Engineer: What surface of the target does the binder cover?

Analyst: A largely helical face of a VapC family toxin, from a type II toxin-antitoxin system in an unclassified Methylosinus. It has a hydrophobic patch bordered by polar side chains and loops. Every structure and outcome here comes from computation, so any verdict on binding is a prediction and has not been measured.

Engineer: The target sequence is: MLSPLLYLDANVFVAAFETSADDAGPAQELLLALSSRNGVAVTSELTLAELIAPIQRPHSLSVGERRRLYSNVLERSLAVDLRPVTRQVLVKTAELRSIIGCKLPDAIHIITATETSCAYFVSNDIRIKRLPAGLRQARTDRAGVDELLRAISQ

The starting minibinder is: SEEKEEKELKNRIHKLLLVADFYLAKYLQKASKSSDDKEKKHYYKKAVANDKKFVKEINRLLDRIDDHDDDLDNIEKQIESLEEDIEKYKDL

Backbone model:
């Protein structure tokens, strides 16, 4: 009946906005599809902080440019459920880290996805080895986006 | 229904905003990769100023929809005009 919920990790937005046009295509297609489907996309307020953070790479966007871009994307353009990082999330994050040993930001994302009952954890991070039961990783390459678009189709 | 039509118009507006964000990011990346093109940098500043105007017009339309403006046909025509305008930037 209801579309599965998709949790969007920060690197999904990097793939859509900060990679070459040839590599960005599938990620952009996913975000365009999500912009027309209310209540399907979820992410964390942590994601905004991660996207704005200074990056020490040649030719990368400035902090001010990232803030303008990603505030627009997350707060206006994409109809995403932008979840706060609450004390409850932080406590569950610490518990998850004791079990699977992941980095703090990753655990916050995973806990936020489970707390909102997401079916998919959309992330290009190849280092994710374990996800809680019921949460399936998908990437934003051609195959991953095709799977996700099929999953949110009715 | 009016509620369904308003939702569809809002969805089109959010798509327009996202497309504008893609173009802004594209031109910011081009500028960041240019080492000393002062003319490109000037044009880049104009593109950012135009993006701000585009978002302002869209926010006005969102306010009208949220206030349940009766003239949804007028709102739709303005959305269509913006959709045509944004398409001109796809090939820049």
């Amino acid at each position: 009946m209801l579309s599965p919920l998709l949790y969007l990790d920060a690197n999904v937005f990097v793939a859509a906005f900060e990679t070459s046009a040839d590599d960005a295509g599938p990620a952009q297609e996913l975000l365009l599809a999500l912009s027309s489907r209310n209540g399907v996309a979820v992410t964390s307020e942590l994601t905004l902080a991660e996207l704005i953070a200074p990056i020490q790479r040649p030719h990368s966007l400035s902090v001010g440019e990232r803030r303008r871009l990603y505030s627009n994307v997350l707060e206006r353009s994409l109809a995403v459920d932008l979840r706060p990082v609450t004390r409850q999330v932080l406590v569950k994050t610490a518990e998850l880290r004791s079990i699977i040993g992941c980095k703090l930001p990753d655990a916050i994302h995973i806990i936020t996805a489970t707390e909102t009952s997401c079916a998919y954890f959309v992330s290009n991070d190849i280092r994710i080895k374990r996800l809680p039961a019921g949460l399936r990783q998908a990437r934003t390459d051609r195959a991953g986006v095709d799977e996700l678009l099929r999953a949110i189709s009715q | 229904s009016e509620e369904k039509e308003e939702k569809e118009l809002k969805n089109r507006i959010h798509k327009l905003l996202l497309v504008a964000d893609f173009y802004l990011a594209k031109y910011l990346q081009k500028a960041s990769k240019s080492s000393d093109d002062k003319e490109k940098k000037h044009y880049y500043k104009k593109a950012v100023a135009n993006d701000k105007k585009f978002v302002k017009e869209i926010n006005r339309l969102l306010d009208r929809i949220d206030d349940h403006d009766d003239d949804l046909d007028n709102i739709e025509k303005q959305i269509e005009s913006l959709e045509e305008d944004i398409e001109k930037y796809k090939d820049l």

How do they meet?

Analyst: Mainly through the binder's first helix. Its Leu18, Phe22 and Ala25 cover the patch formed by target Phe17, Leu31, Leu32 and Leu69. Each variant is compared with the working design, initially this one.

Engineer: What do D21S and K33S do to the binder?

Analyst: The score is about level, so neither is kept. Binder Ser21 still touches target Phe17 but loses the aspartate's contact with Val73 and hydrogen bond to Ser77. Binder Ser33 lets go of target His59. Those contacts appear dispensable here.

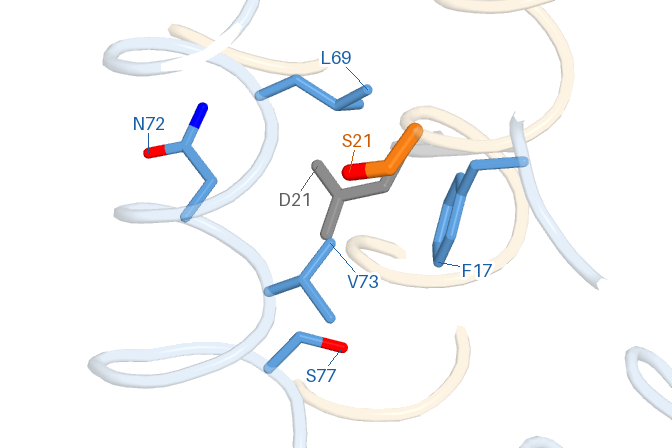
D21S beside target Phe17, Val73 and Ser77, with the old side chain gray, the new one orange and target residues blue. The close-ups each come from a single predicted structure, whose polar contacts are dashed; some don't hold up in repeat predictions, and the text doesn't count them.

Engineer: What about D21N with Q78N?

Analyst: This variant is superior by the score and becomes the working design. Binder Asn21 keeps the bond to target Ser77, adds one to Asn72, and trades Phe17 for Leu69. A neutral amide that both donates and accepts hydrogen bonds may suit this partly hydrophobic spot. Binder position 78, in the third helix, has no stable contact either way, though its contribution cannot be excluded.

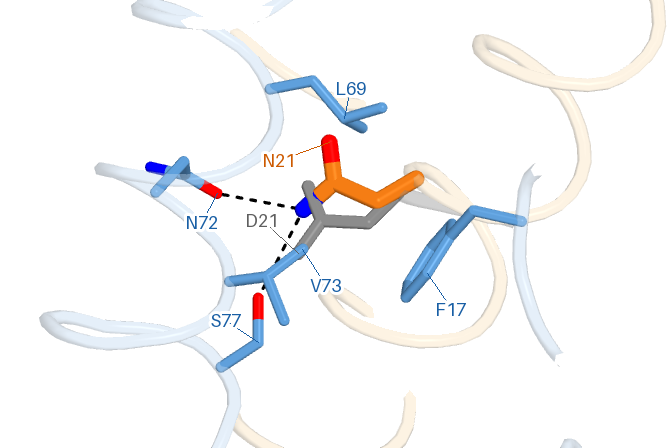
D21N with target Leu69, Asn72, Val73 and Ser77.

Engineer: And H14Q with K88E?

Analyst: They make no real difference and are dropped. Binder Gln14 bonds to the backbone of target Arg76, as histidine does, and also touches Ser77. Binder position 88 stays clear of the target with either charge.

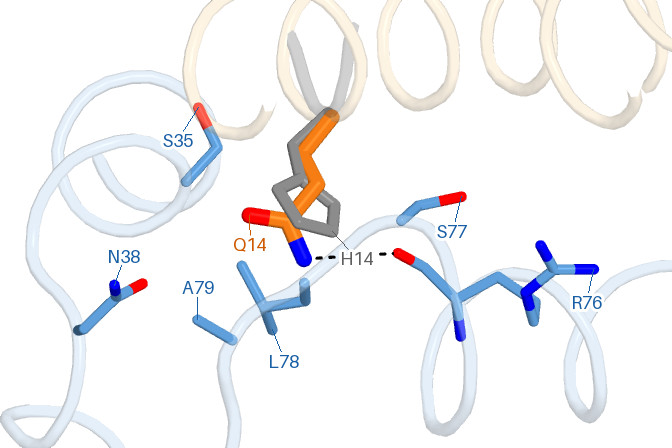
H14Q near target Arg76 and Ser77.

Engineer: How do K15N and A25F fare?

Analyst: The pair is inferior by the score and is discarded. Where lysine only grazes, binder Asn15 hydrogen-bonds to target Ser35 and the Leu32 backbone. Binder Phe25 adds target Leu61 and Tyr70 to alanine's Phe17 and Leu69, while binder Gln29 loses its bond to the Phe17 backbone. The added contacts do not explain the decline, although the ring may crowd a tight space.

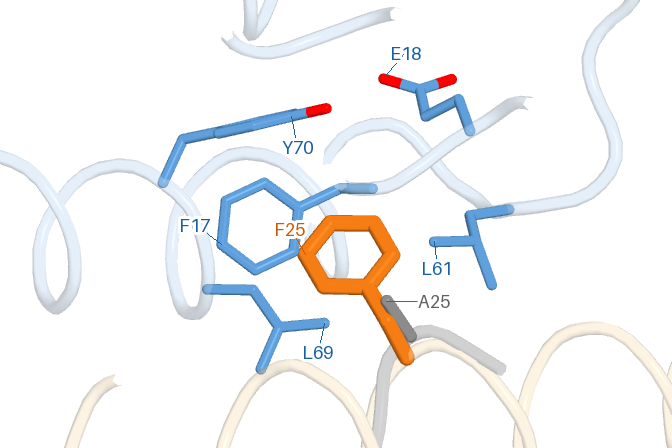
A25F among target Phe17, Leu61, Leu69 and Tyr70.

Engineer: Take L17F, L18A and Y44Q together.

Analyst: By the score they are far inferior, so none stays. Binder Phe17 keeps leucine's partners, but binder Ala18 gives up target Leu31, Leu32, Ser77 and Leu78, touching only Ser35. Gln44, in the binder's second helix, loses a faint contact with target Glu65, and the binder shifts. Lost hydrophobic filling at position 18 is the likeliest cause.

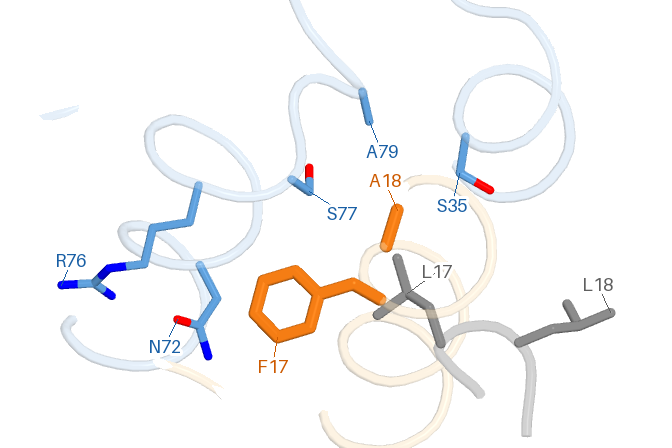
L18A and L17F near target Ser35, Asn72, Arg76 and Ser77, with the old binder laid onto the new pose.

Engineer: What comes of N21T with Y44W?

Analyst: An inferior score, and the working design stands. Binder Thr21 rests against target Phe17, Leu69 and Val73 but lacks asparagine's bonds to Asn72 and Ser77. Binder Trp44, like tyrosine, only brushes target Glu65. Losing the amide may undo the earlier gain.

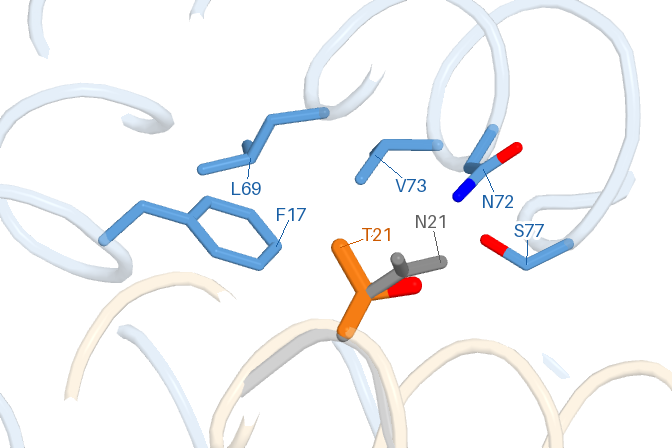
N21T with target Phe17, Leu69, Asn72, Val73 and Ser77.

Engineer: And L17M, F22L and K56R?

Analyst: That combination is inferior by the score and is left behind. Binder Met17 loses target Arg76, and binder Leu22 misses target Leu31, which phenylalanine reaches. Binder Arg56 replaces a slight touch on target Arg68 with a positive charge close to it. Thinner packing and repulsion could both contribute.

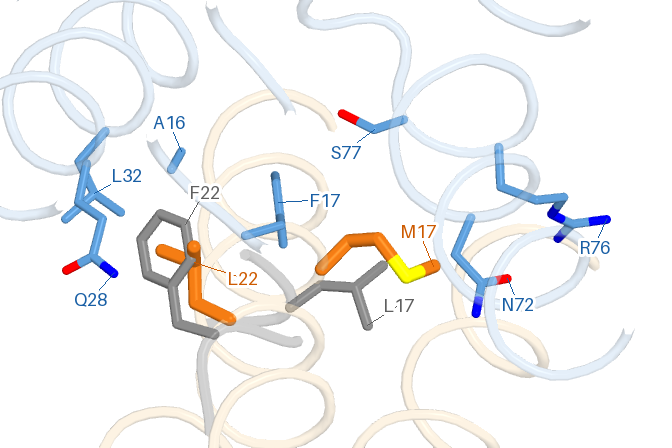
F22L and L17M with target Phe17, Gln28, Leu32 and Arg76.

Engineer: How about K15N, F22H and L28Y?

Analyst: The variant is far inferior by the score and is rejected. It has no reliable modelled placement, so its contacts are unknown. In the working design, binder Lys15 hardly reaches the target, Phe22 lies on target Phe17, Gln28, Leu31 and Leu32, and binder Leu28 meets target Leu61 and Glu65. Polar histidine may suit the hydrophobic patch poorly, and tyrosine may be too bulky.

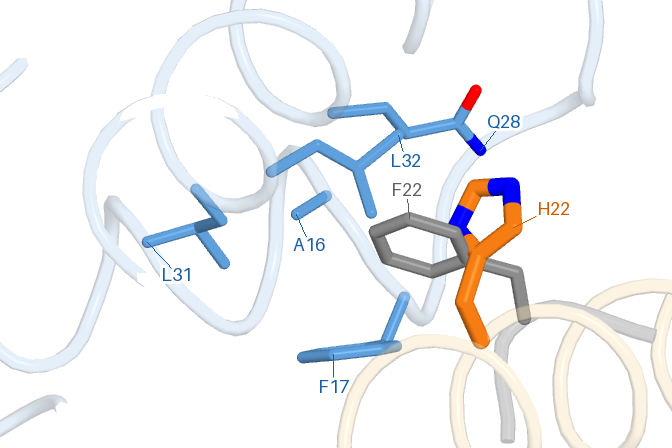
F22H by target Phe17, Gln28, Leu31 and Leu32.

Engineer: What happens with L18V, F22Q and Y44F?

Analyst: The score marks them far inferior, and they go. The binding position is again uncertain. Shortening binder Leu18 and making Phe22 polar would plausibly uncover target Leu31 and Leu32, which both residues contact. Binder Tyr44 has little contact to lose.

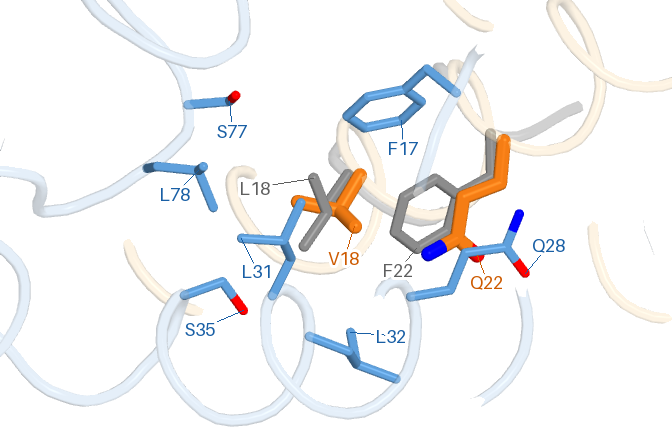
L18V and F22Q near target Phe17, Leu31 and Leu32.

Engineer: What do K15F, N74K and D85F give?

Analyst: A variant superior by the score, which becomes the working design. Binder Phe15 settles on target Leu32, which lysine only skims. The binder's third helix joins in, with Lys74 against target Arg76 and Leu78, and Phe85 against Arg68. Binder Tyr44 gains a bond to target Glu65, while binder Leu17 loses its contacts. The broader interface probably helps, but no single change can be credited.

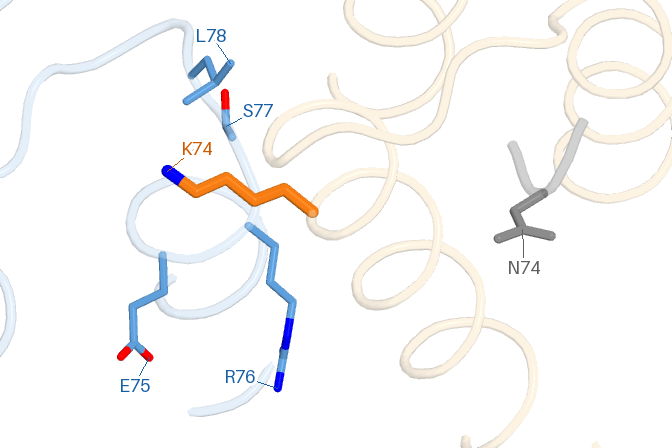
N74K near target Arg76 and Leu78, with the old binder laid onto the new pose.

Engineer: And N11S with S32E?

Analyst: They are far inferior by the score and are not adopted. Binder Ser11 keeps only a trace of asparagine's contact with target Ser36. Binder Glu32 loses serine's bond to the target His59 backbone and just skims Ser60 and Ser62. A long, charged side chain may not fit so close to that loop.

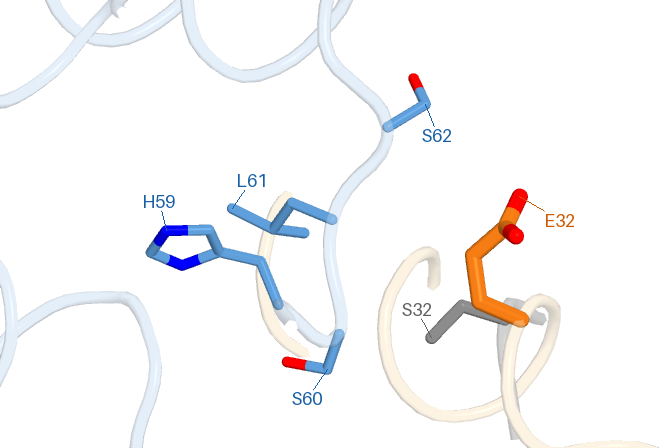
S32E beside target His59, Ser60 and Ser62.

Engineer: What about reverting with K74N and N78Q?

Analyst: The score hardly moves, so the binder retains Lys74 and Asn78. Its Asn74 holds target Arg76 but loses Leu78. Asn78, now at the interface, bonds to the target Asn72 backbone, whereas Gln78 bonds to that of Arg76. Binder Asn21 also loses target Asn72. This polar region seems to allow alternative arrangements.

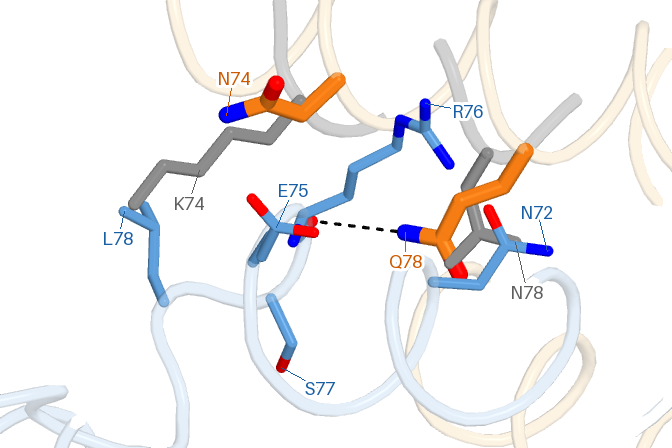
N78Q and K74N with target Asn72, Arg76 and Leu78.

Engineer: How do A25V, K77W and F85L compare?

Analyst: Far inferior by the score, so all are set aside. No trustworthy complex emerges. Binder Ala25 normally sits against target Phe17 and Leu69, where branched valine may not fit. Replacing binder Lys77 and Phe85 could also disturb their contacts with target Arg76 and Arg68, respectively.

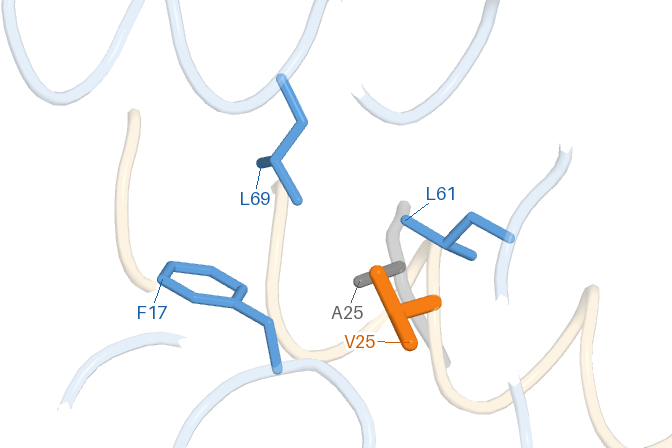
A25V by target Phe17, Leu61 and Leu69.

Engineer: And Q29L with K77Q?

Analyst: By the score this pair is superior, and it becomes the working design. Binder Leu29 gives up glutamine's bond to the target Glu18 backbone but keeps touching Glu18 and Leu61, adding Thr19 and Ser60. Binder Gln77 stays on target Arg76, while binder Lys74 and Asn78 gain bonds to the backbones of target Glu75 and Arg76. Fuller packing and one less positive charge beside an arginine may both help.

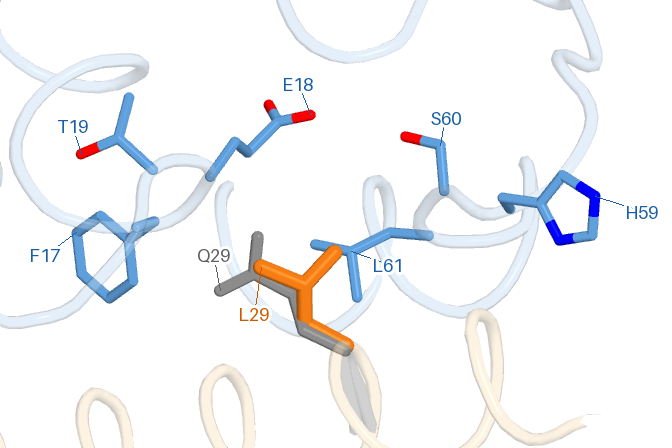
Q29L among target Glu18, Thr19, Ser60 and Leu61.

Engineer: What about N21I, A25K and Y44L?

Analyst: They score as far inferior and are not kept. The binder has no dependable placement. Its Ile21 and Leu44 cannot make the former side-chain bonds to target Asn72 and Glu65, and its Lys25 would bring bulk and charge against target Phe17 and Leu69. Any of these could be responsible.

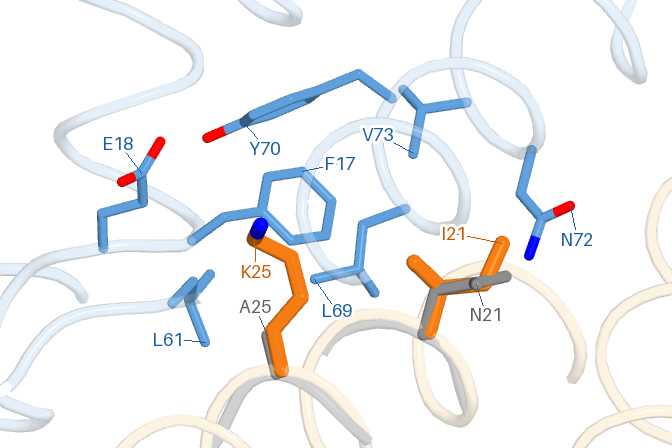
A25K and N21I near target Phe17, Leu69 and Asn72, with the variant laid onto the earlier design's pose.

Engineer: How do N11D and K33R turn out?

Analyst: Roughly even by the score, so the working design is unchanged. Binder Asp11 touches target Ser36 as asparagine does. Binder Arg33 keeps lysine's contact with target His59 and adds bonds to its backbone and to Ser20. Such bonds may gain little at the rim, where water competes.

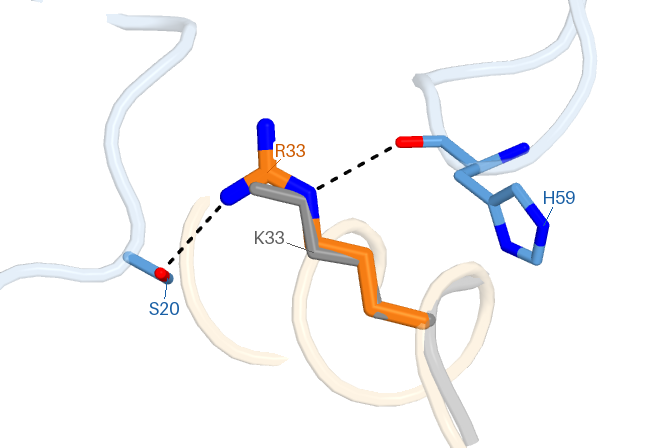
K33R with target Ser20 and His59.

Engineer: And L24P with F85L?

Analyst: The score is far inferior, and both are dropped. No convincing complex is predicted. Binder Leu24 lies on target Leu69, and proline, lacking a backbone hydrogen-bond donor, probably disrupts that central helix. Binder Leu85 also removes the ring from target Arg68. Both variants carrying F85L fare badly, but neither tests it alone.

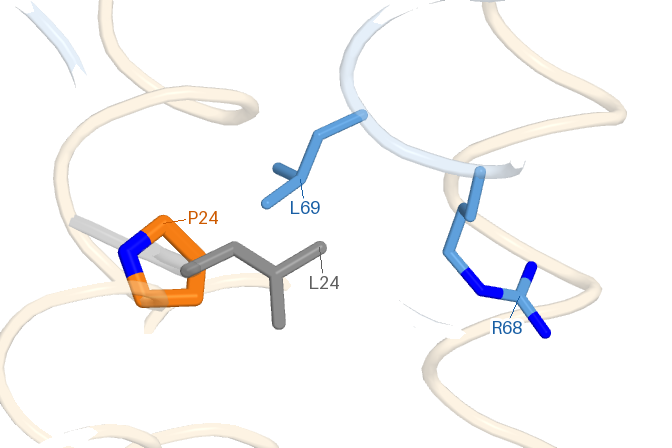
L24P near target Arg68 and Leu69, with the variant laid onto the earlier design's pose.

Engineer: Which design is best overall?

Analyst: The one carrying K15F, D21N, Q29L, N74K, K77Q, Q78N and D85F. It is far superior to the start by the score, with a confidently predicted interface.

Its sequence is: SEEKEEKELKNRIHFLLLVANFYLAKYLLKASKSSDDKEKKHYYKKAVANDKKFVKEINRLLDRIDDHDDDLDKIEQNIESLEEFIEKYKDL

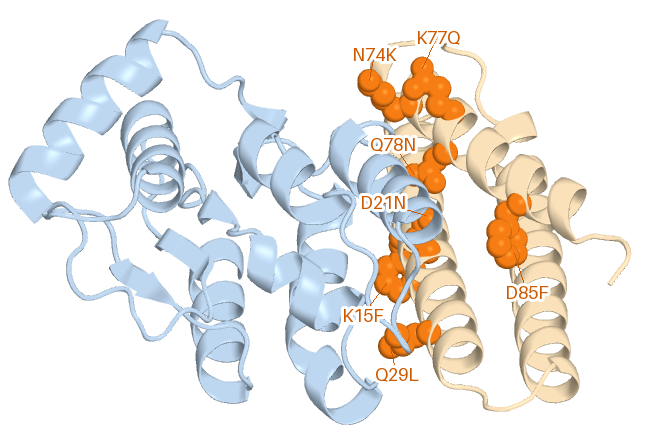
The whole final complex, with the target pale blue, the binder pale orange and side chains that differ from the start as orange spheres.

Engineer: So what does this target want from a binder?

Analyst: With the caution that changes come in groups, the predictions favor an unbroken first helix with large hydrophobic residues, Leu18 and Phe22, over target Phe17, Leu31 and Leu32, flanked by binder Phe15, Leu24 and Leu29. They favor small residues at close approaches: binder Ala25 against target Phe17 and Leu69, and binder Ser32 against the His59 loop.

Along the polar border, they favor binder Asn21 near target Asn72 and binder Tyr44 near target Glu65. The third helix adds polar side chains at 74, 77 and 78 around target Arg76, and a ring at 85 against target Arg68.

The predictions argue against smaller or polar residues at binder 18 and 22, bulk at 25 or 32, proline within the first helix, and possibly positive charge crowding the target's arginines. Extra hydrogen bonds at the rim do not by themselves improve predicted binding.